# Nanobody edits against a putative Crp/Fnr family regulator

The target is a putative Crp/Fnr family transcriptional regulator from Alphaproteobacteria.

Target sequence: MSPKQDWTHAFPPLRQLPDEVFAQLRDASLIVELPEGSRIFGPGQAPESFLLLLEGTIRVQQTSESGREIVLYRVQAGESCALTTACLMGYEEYQAEGVAETRIRAVAIPRALFDRLIASSREFRQFVFTAFSRRVTNLFRVIEEVAFERIDVRLAQKLLALAGTKLQVVATHQDLANELGSAREVISRQLNEFARRGWLRIARGTVEITDGPALSRLAHHG

Starting nanobody (both chains numbered sequentially): QVQLVETGGGLVQTGGSLRLSCKASGRGVVLLATGWFRQAPGKERDFVAKILALVSYTTYADSVKGRFTISRDNASNMVYLLMNNLKPEDTAVYYCAAGRRASDTLTDPSDFDYWGQGTQVTVSS

In silico complex, binder last:
């Protein structure tokens, strides 16, 4: 069966394209298949195409100067890559790499066609920007998760300081939030997580430290 | 019709470097995977390297991996083969080839539709 007939089923919004626009996509795009471990794109490369992932998973990651790798996000089947979209629209080179976590199959839409369709098709433009907006929102959520890990260190430090040798803190969740310049809901969530780990016990107006060494390890190592 | 023209061949000493160029012209060349093959006298064409259309995925023969680099400049429709640390066994006529398939498993000459005239690379001891 022709691959051209299969791939739009993975991208329902593209079914709203006028027949002439869809024909351009079908006729000028390629199906690309790459094995697990393939580098799809990397730093210093300019995107040559807009990729729509049909099968598999692409891991988008960045390597620091110290050699640490940070996973930014994953592209799953039925999705496109937000970094590629940003680089295409901004005429930029990649600053991160994409690696096939599994064998992948994708539609490659040539850059020239992408540029024409962005300019000429409201439906294609909406498809691209909706996908991009969703990914940016997800990245902000990851940033918030990192911030909460920082608050866990600060909360551990504060609890140890307030408890002194008594292993008990007389404070409400709001009191602790005020001490840390945080929201009560954030502090309550973190205290419950510490309790789930067995590091403390929560009661009305008090927090009892039940595993001081564990709390201290977090407070001093981050 | 697609045309491929190679340049950059020549004579070089062992350990030296050369850069081969392949200019592609014609309708639909942006959709072609482009690769290099080489043929020593009396032997068949052997796969050297290829770069896929529309993505920067590359494949190399084991005998050249780490020494040769294939790259593409889409603005000029040029594909390059940078050959470093050349050895006498790299001596061959090098052919640029192009085809519509984008799979990393396509390394046989029969999988490529268009061919250049070839450029001689000679590596002296």
């Amino acid at each position: 069966m022709s691959p051209k007939q299969d791939w739009t089923h993975a991208f329902p919004p593209l079914r709203q394209l006028p027949d002439e626009v869809f024909a351009q996509l079908r006729d000028a795009s390629l199906i690309v298949e790459l094995p697990e471990g393939s580098r799809i794109f990397g730093p210093g490369q300019a995107p040559e195409s807009f990729l729509l992932l049909l099968e598999g998973t692409i891991r988008v990651q960045q390597t620091s100067e110290s050699g640490r790798e940070i996973v930014l996000y994953r592209v799953q089947a039925g999705e496109s890559c937000a970094l590629t979209t940003a680089c295409l629209m901004g005429y930029e080179e990649y600053q991160a790499e994409g690696v096939a976590e599994t064998r992948i199959r994708a539609v490659a839409i040539p850059r020239a066609l992408f540029d024409r369709l962005i300019a000429s098709s409201r439906e294609f433009r909406q498809f691209v920007f909706t996908a991009f907006s969703r990914r940016v929102t997800n990245l902000f959520r990851v940033i918030e998760e990192v911030a909460f890990e920082r608050i866990d260190v600060r909360l551990a430090q504060k609890l140890l300081a307030l408890a002194g040798t008594k292993l008990q803190v007389v404070a409400t969740h709001q009191d602790l939030a005020n001490e840390l310049g945080s929201a009560r809901e954030v502090i309550s969530r973190q205290l419950n997580e510490f309790a789930r780990r067995g590091w403390l016990r929560i009661a009305r107006g008090t927090v009892e430290i039940t595993d001081g060494p564990a709390l201290s390890r977090l407070a001093h190592h981050g | 019709q697609v045309q491929l023209v190679e340049t950059g061949g020549g004579l070089v000493q062992t350990g030296g470097s050369l850069r081969l160029s392949c200019k592609a012209s014609g309708r639909g060349v942006v959709l072609l995977a482009t690769g290099w093959f080489r043929q020593a006298p009396g032997k068949e064409r052997d796969f050297v390297a290829k770069i896929l259309a529309l993505v920067s995925y590359t494949t190399y023969a084991d005998s050249v991996k780490g020494r040769f680099t294939i790259s593409r400049d889409n603005a000029s429709n040029m594909v390059y083969l940078l050959m470093n640390n050349l050895k006498p066994e790299d001596t061959a006529v090098y052919y640029c080839a192009a085809g519509r398939r984008a799979s990393d498993t396509l390394t046989d000459p029969s999988d490529f539709d268009y061919w250049g005239q070839g450029t001689q690379v000679t590596v002296s001891s």

Every structure here was predicted, and every binding outcome was computed from those structures rather than measured.

## 1. A102S

A102S, in CDR3, was predicted to strengthen binding. The binder's Ala102 had rested against target Val32. Serine kept that contact, reached Leu30 and formed a backbone-to-backbone hydrogen bond with Glu33, while binder Asp104 gained contact with target Leu34. A small polar residue may help the loop settle along this target strand. This variant became the reference, the design that subsequent edits were made on and compared with.

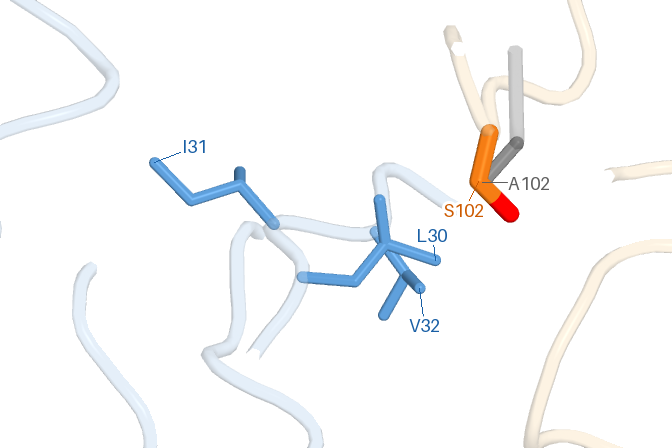
A102S near target Leu30, Ile31 and Val32, with the old side chain gray, the new one orange and target residues blue. Here and below, any dashes link polar atoms that lie close in one sampled model; some don't hold up in repeat predictions, and the text doesn't count them.

## 2. L54F

In CDR2, L54F was predicted to weaken binding sharply. Binder Leu54 had nestled against target Leu30, Ala108 and Pro110, with a backbone hydrogen bond to Ser49. With phenylalanine, the complex could not be modelled reliably, so a poor fit for the rigid ring is only a guess. Leucine stayed.

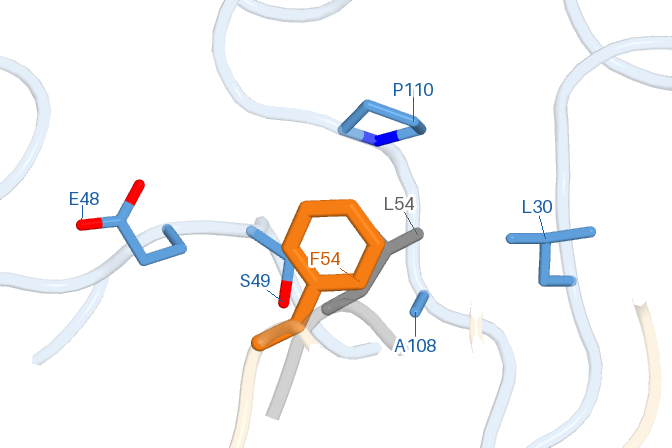
L54F with target Leu30, Glu48, Ser49, Ala108 and Pro110.

## 3. L54G

L54G left predicted binding about the same. Glycine gave up the side-chain packing but kept the backbone bond to target Ser49. Binder Leu31, Leu52 and Ala53 picked up target Pro110, Leu34 and Leu30, respectively, perhaps compensating. Binder Leu31 also left target Ala28, and Asn74 lost its hydrogen bond to target Glu48. The edit was not kept.

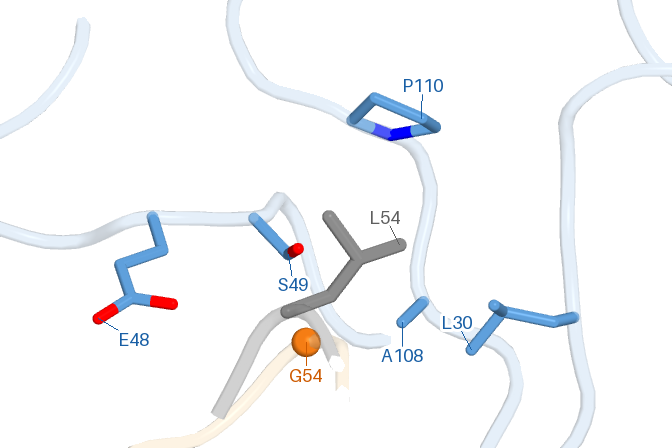
L54G with target Leu30, Glu48, Ser49, Ala108 and Pro110.

## 4. S102N

Predicted binding hardly changed with S102N. Like serine, asparagine touched target Leu30 and Val32 and made the backbone bond with Glu33, and binder Val55 gained contact with target Val32. This CDR3 position apparently accepts a somewhat larger neutral, polar residue. The reference kept serine.

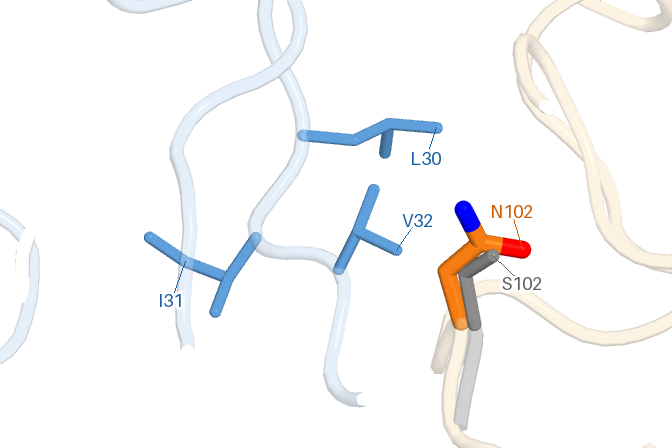
S102N beside target Leu30, Ile31 and Val32.

## 5. S102D

S102D was predicted to weaken binding greatly. Aspartate retained serine's contacts and added a backbone bond with target Ile31, and binder Ser103 bonded to target Arg103. However, binder Leu54 lost its bond to target Ser49, and Asp104 left target Leu34. Since the similarly sized asparagine was tolerated, the likely problem was negative charge beside hydrophobic residues and the target's acidic Glu33. The edit was dropped.

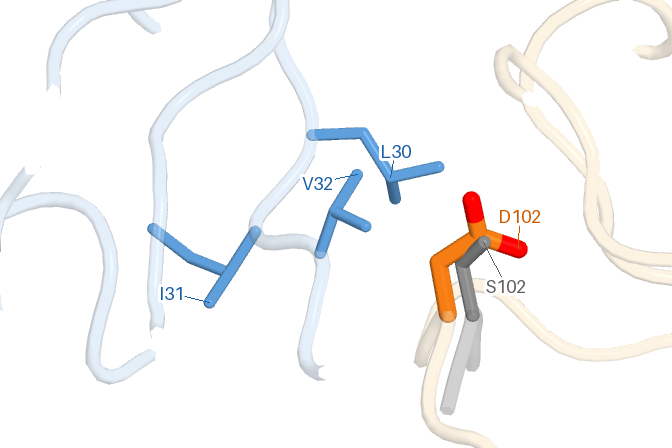
S102D beside target Leu30, Ile31 and Val32.

## 6. Y57A

The CDR2 edit Y57A was predicted to weaken binding severely. Binder Tyr57 had lain against target Leu34, Pro35 and Ser38, where a strand runs into a loop. Alanine yielded no trustworthy model of the complex, which suggests that the broad ring helps anchor the nanobody. Tyrosine remained.

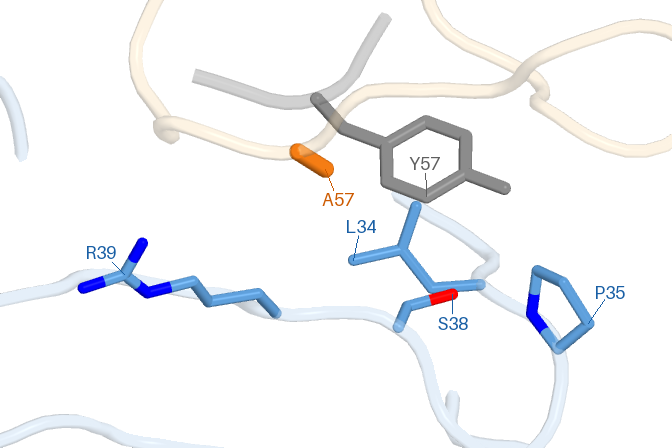
Y57A with target Leu34, Pro35, Ser38 and Arg39.

## 7. G28P

G28P, in CDR1, was predicted to strengthen binding. Neither residue made lasting contact with the target, but other binder residues adjusted: Val30 met target Glu48, Leu31 moved from target Ala28 to Pro110, and Leu54 added packing against target Ser49. Proline restricts the backbone far more than glycine, so it may have steadied the loop in a useful shape. This variant became the reference.

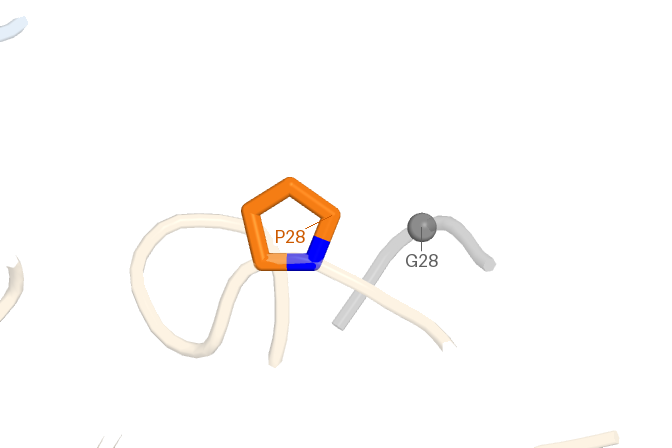
G28P, with the old binder laid onto the new pose and no target residue close enough to draw.

## 8. R101W

With R101W in CDR3, binding was predicted to weaken markedly. Binder Arg101 had no consistent target contact, whereas tryptophan touched Pro3 near the target's N-terminus. That added contact does not explain the loss. Arginine was retained.

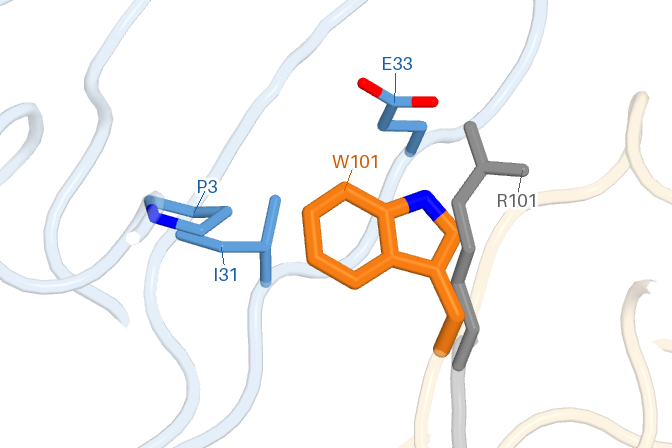
R101W with target Pro3, Ile31 and Glu33.

## 9. A33T

The CDR1 edit A33T was predicted to strengthen binding. Neither alanine nor threonine engaged the target consistently, so the contacts offer no explanation. Threonine's branched side chain might support the binding loops from within the nanobody. It joined Pro28 and Ser102 in the new reference.

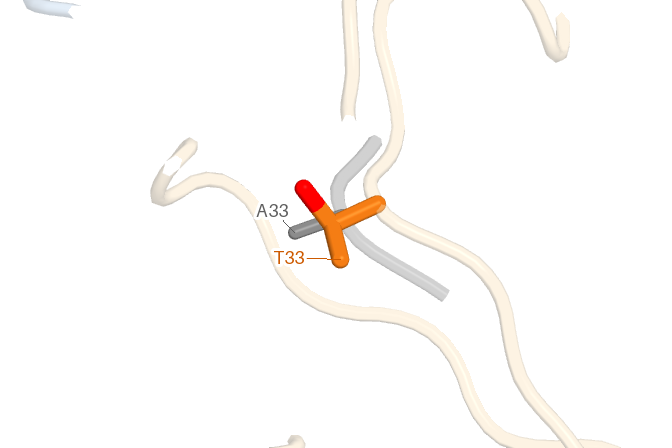
A33T, with no target residue close enough to draw.

## 10. R101W with Thr33 present

On this reference, R101W made no appreciable difference to predicted binding. Binder Arg101 had only grazed target Glu33, and tryptophan only grazed Leu30. The same edit had been costly with Ala33 in the binder, so its effect seems to depend on the surrounding design. It was not adopted.

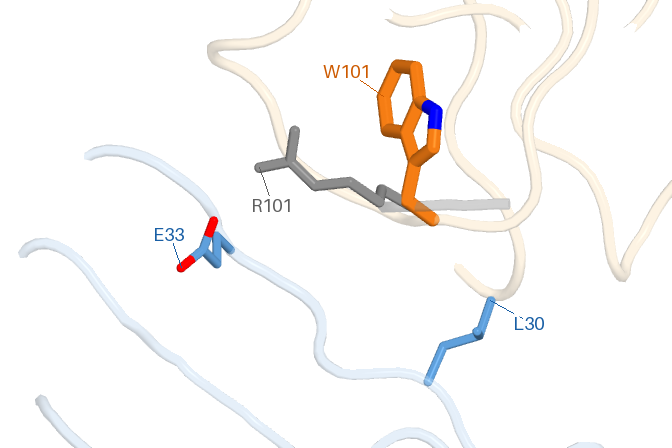
R101W with target Leu30 and Glu33.

## 11. S102R

S102R was predicted to weaken binding substantially. In this reference, binder Ser102 touched target Val32 and bonded through its backbone to Glu33. Arginine lost both and touched only Leu30. Binder Ser103 also lost its hydrogen bond to target Glu33, while Leu54 and Tyr57 lost packing against target Ser49 and Pro35, respectively. The long, charged side chain probably kept CDR3 from lying close to the strand. Serine stayed.

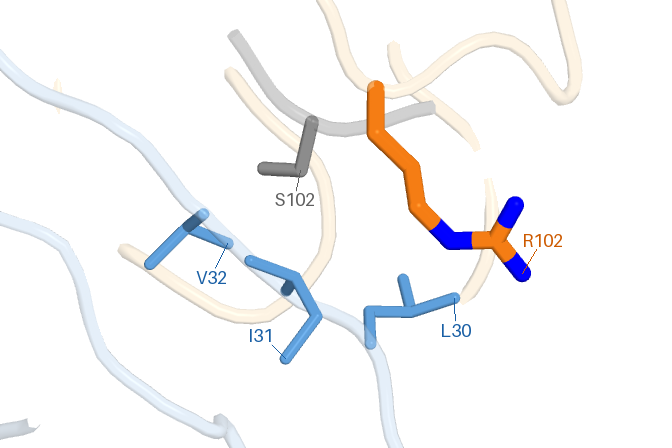
S102R beside target Leu30, Ile31 and Val32.

## 12. L54Y

Back in CDR2, L54Y was predicted to weaken binding considerably. Tyrosine preserved all of leucine's contacts and added a hydrogen bond to the backbone of target Ala28, and binder Ser102 regained target Leu30. These contacts do not account for the drop. With phenylalanine also unfavorable and glycine tolerated, the site may accommodate an aromatic ring only with strain. The edit was discarded.

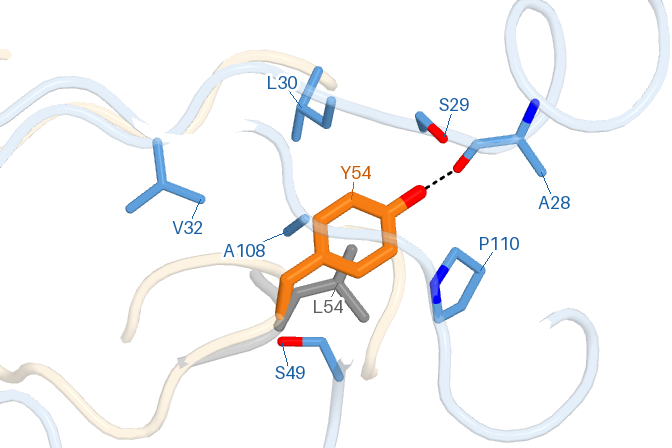
L54Y with target Ala28, Ser29, Leu30, Val32, Ser49, Ala108 and Pro110.

## 13. S56I

Binding was predicted to stay much the same with S56I in CDR2. Binder Ser56 had hydrogen-bonded to target Glu48, whereas isoleucine, lacking a hydroxyl, leaned on Gln45. The serine bond may be dispensable because binder Arg72 and Asn74 also engage Glu48. The reference was unchanged.

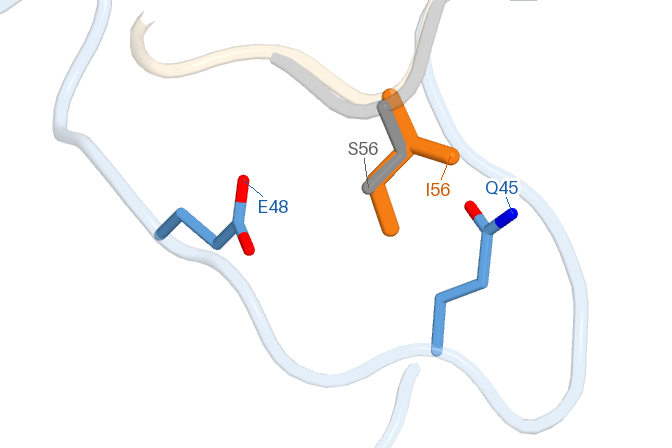
S56I with target Gln45 and Glu48.

## 14. Y57K

Y57K was predicted to weaken binding by a wide margin. Lysine still reached target Leu34 and Ser38 but missed Pro35. In CDR3, Ser103 stopped packing against target Glu33, and Asp104 lost its salt bridge to target Arg103. A flexible, charged chain seems a poor substitute for a flat ring against proline. Tyrosine was kept.

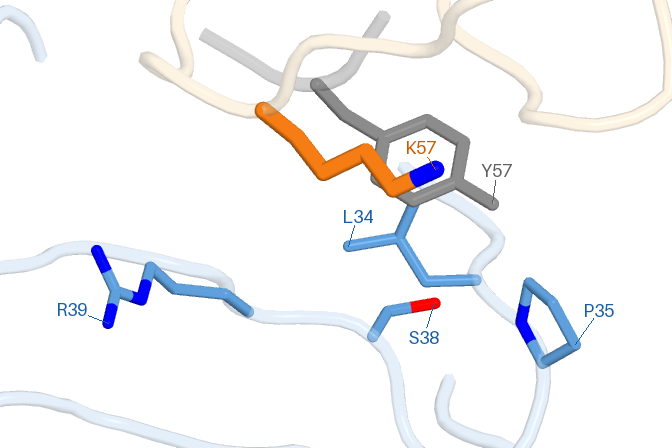
Y57K with target Leu34, Pro35, Ser38 and Arg39.

## 15. Y57R

Y57R, too, was predicted to weaken binding sharply. Arginine merely brushed tyrosine's three partners, and the nanobody shifted. Binder Arg27 and Arg100 bonded to the backbones of target Ala28 and Asp27, respectively, and Arg101 formed a salt bridge with target Glu33. Meanwhile, binder Leu54 lost its bond to target Ser49 and its packing against Ala108 and Pro110. The new polar contacts apparently could not replace the original fit, and the edit was rejected.

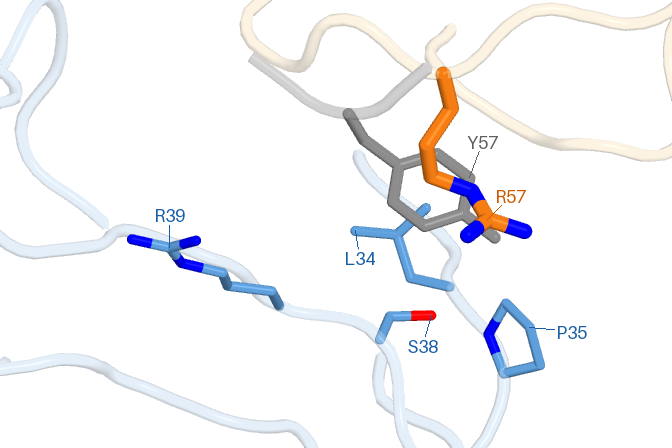
Y57R with target Leu34, Pro35, Ser38 and Arg39.

## The final design

The best design was variant 9, carrying G28P, A33T and A102S. Its interface was modelled with confidence, and it was predicted to bind far more strongly than the starting nanobody.

Final sequence: QVQLVETGGGLVQTGGSLRLSCKASGRPVVLLTTGWFRQAPGKERDFVAKILALVSYTTYADSVKGRFTISRDNASNMVYLLMNNLKPEDTAVYYCAAGRRSSDTLTDPSDFDYWGQGTQVTVSS

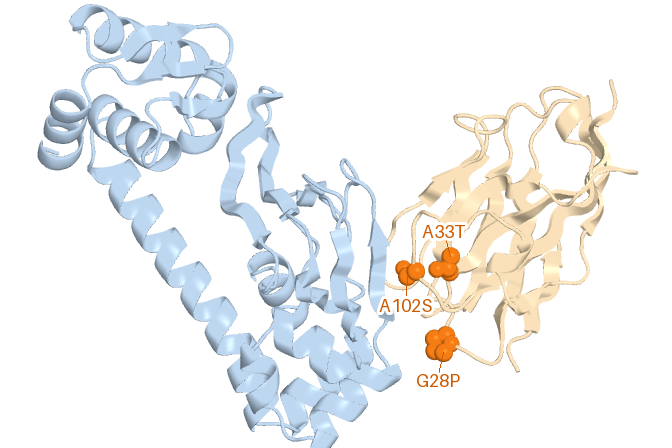
The final complex, with the target pale blue, the binder pale orange and the side chains that differ from the start as orange spheres.

## What the predictions favor for this target

The predictions favored a binder that lay closely along the target's Leu30 to Pro35 stretch. At binder position 102, that meant serine or asparagine, small neutral, polar residues whose backbone paired with target Glu33. Binder Ser103 and Asp104 extended this contact, with Asp104 forming a salt bridge to target Arg103.

In CDR2, position 57 favored tyrosine against target Leu34, Pro35 and Ser38, although no other aromatic was tried. Position 54 accepted leucine or glycine, both with a backbone bond to target Ser49. Framework Arg72 and Asn74 supplied polar partners for target Glu48 but were never edited, while position 56 tolerated serine or isoleucine. Away from direct contact, CDR1 favored Pro28 and Thr33.

The predictions argued against phenylalanine or tyrosine at binder position 54, aspartate or arginine at 102, and alanine, lysine or arginine at 57. Tryptophan at 101 was neutral at best. Extra contacts alone were a poor guide, since several variants gained hydrogen bonds yet were predicted to bind much more weakly.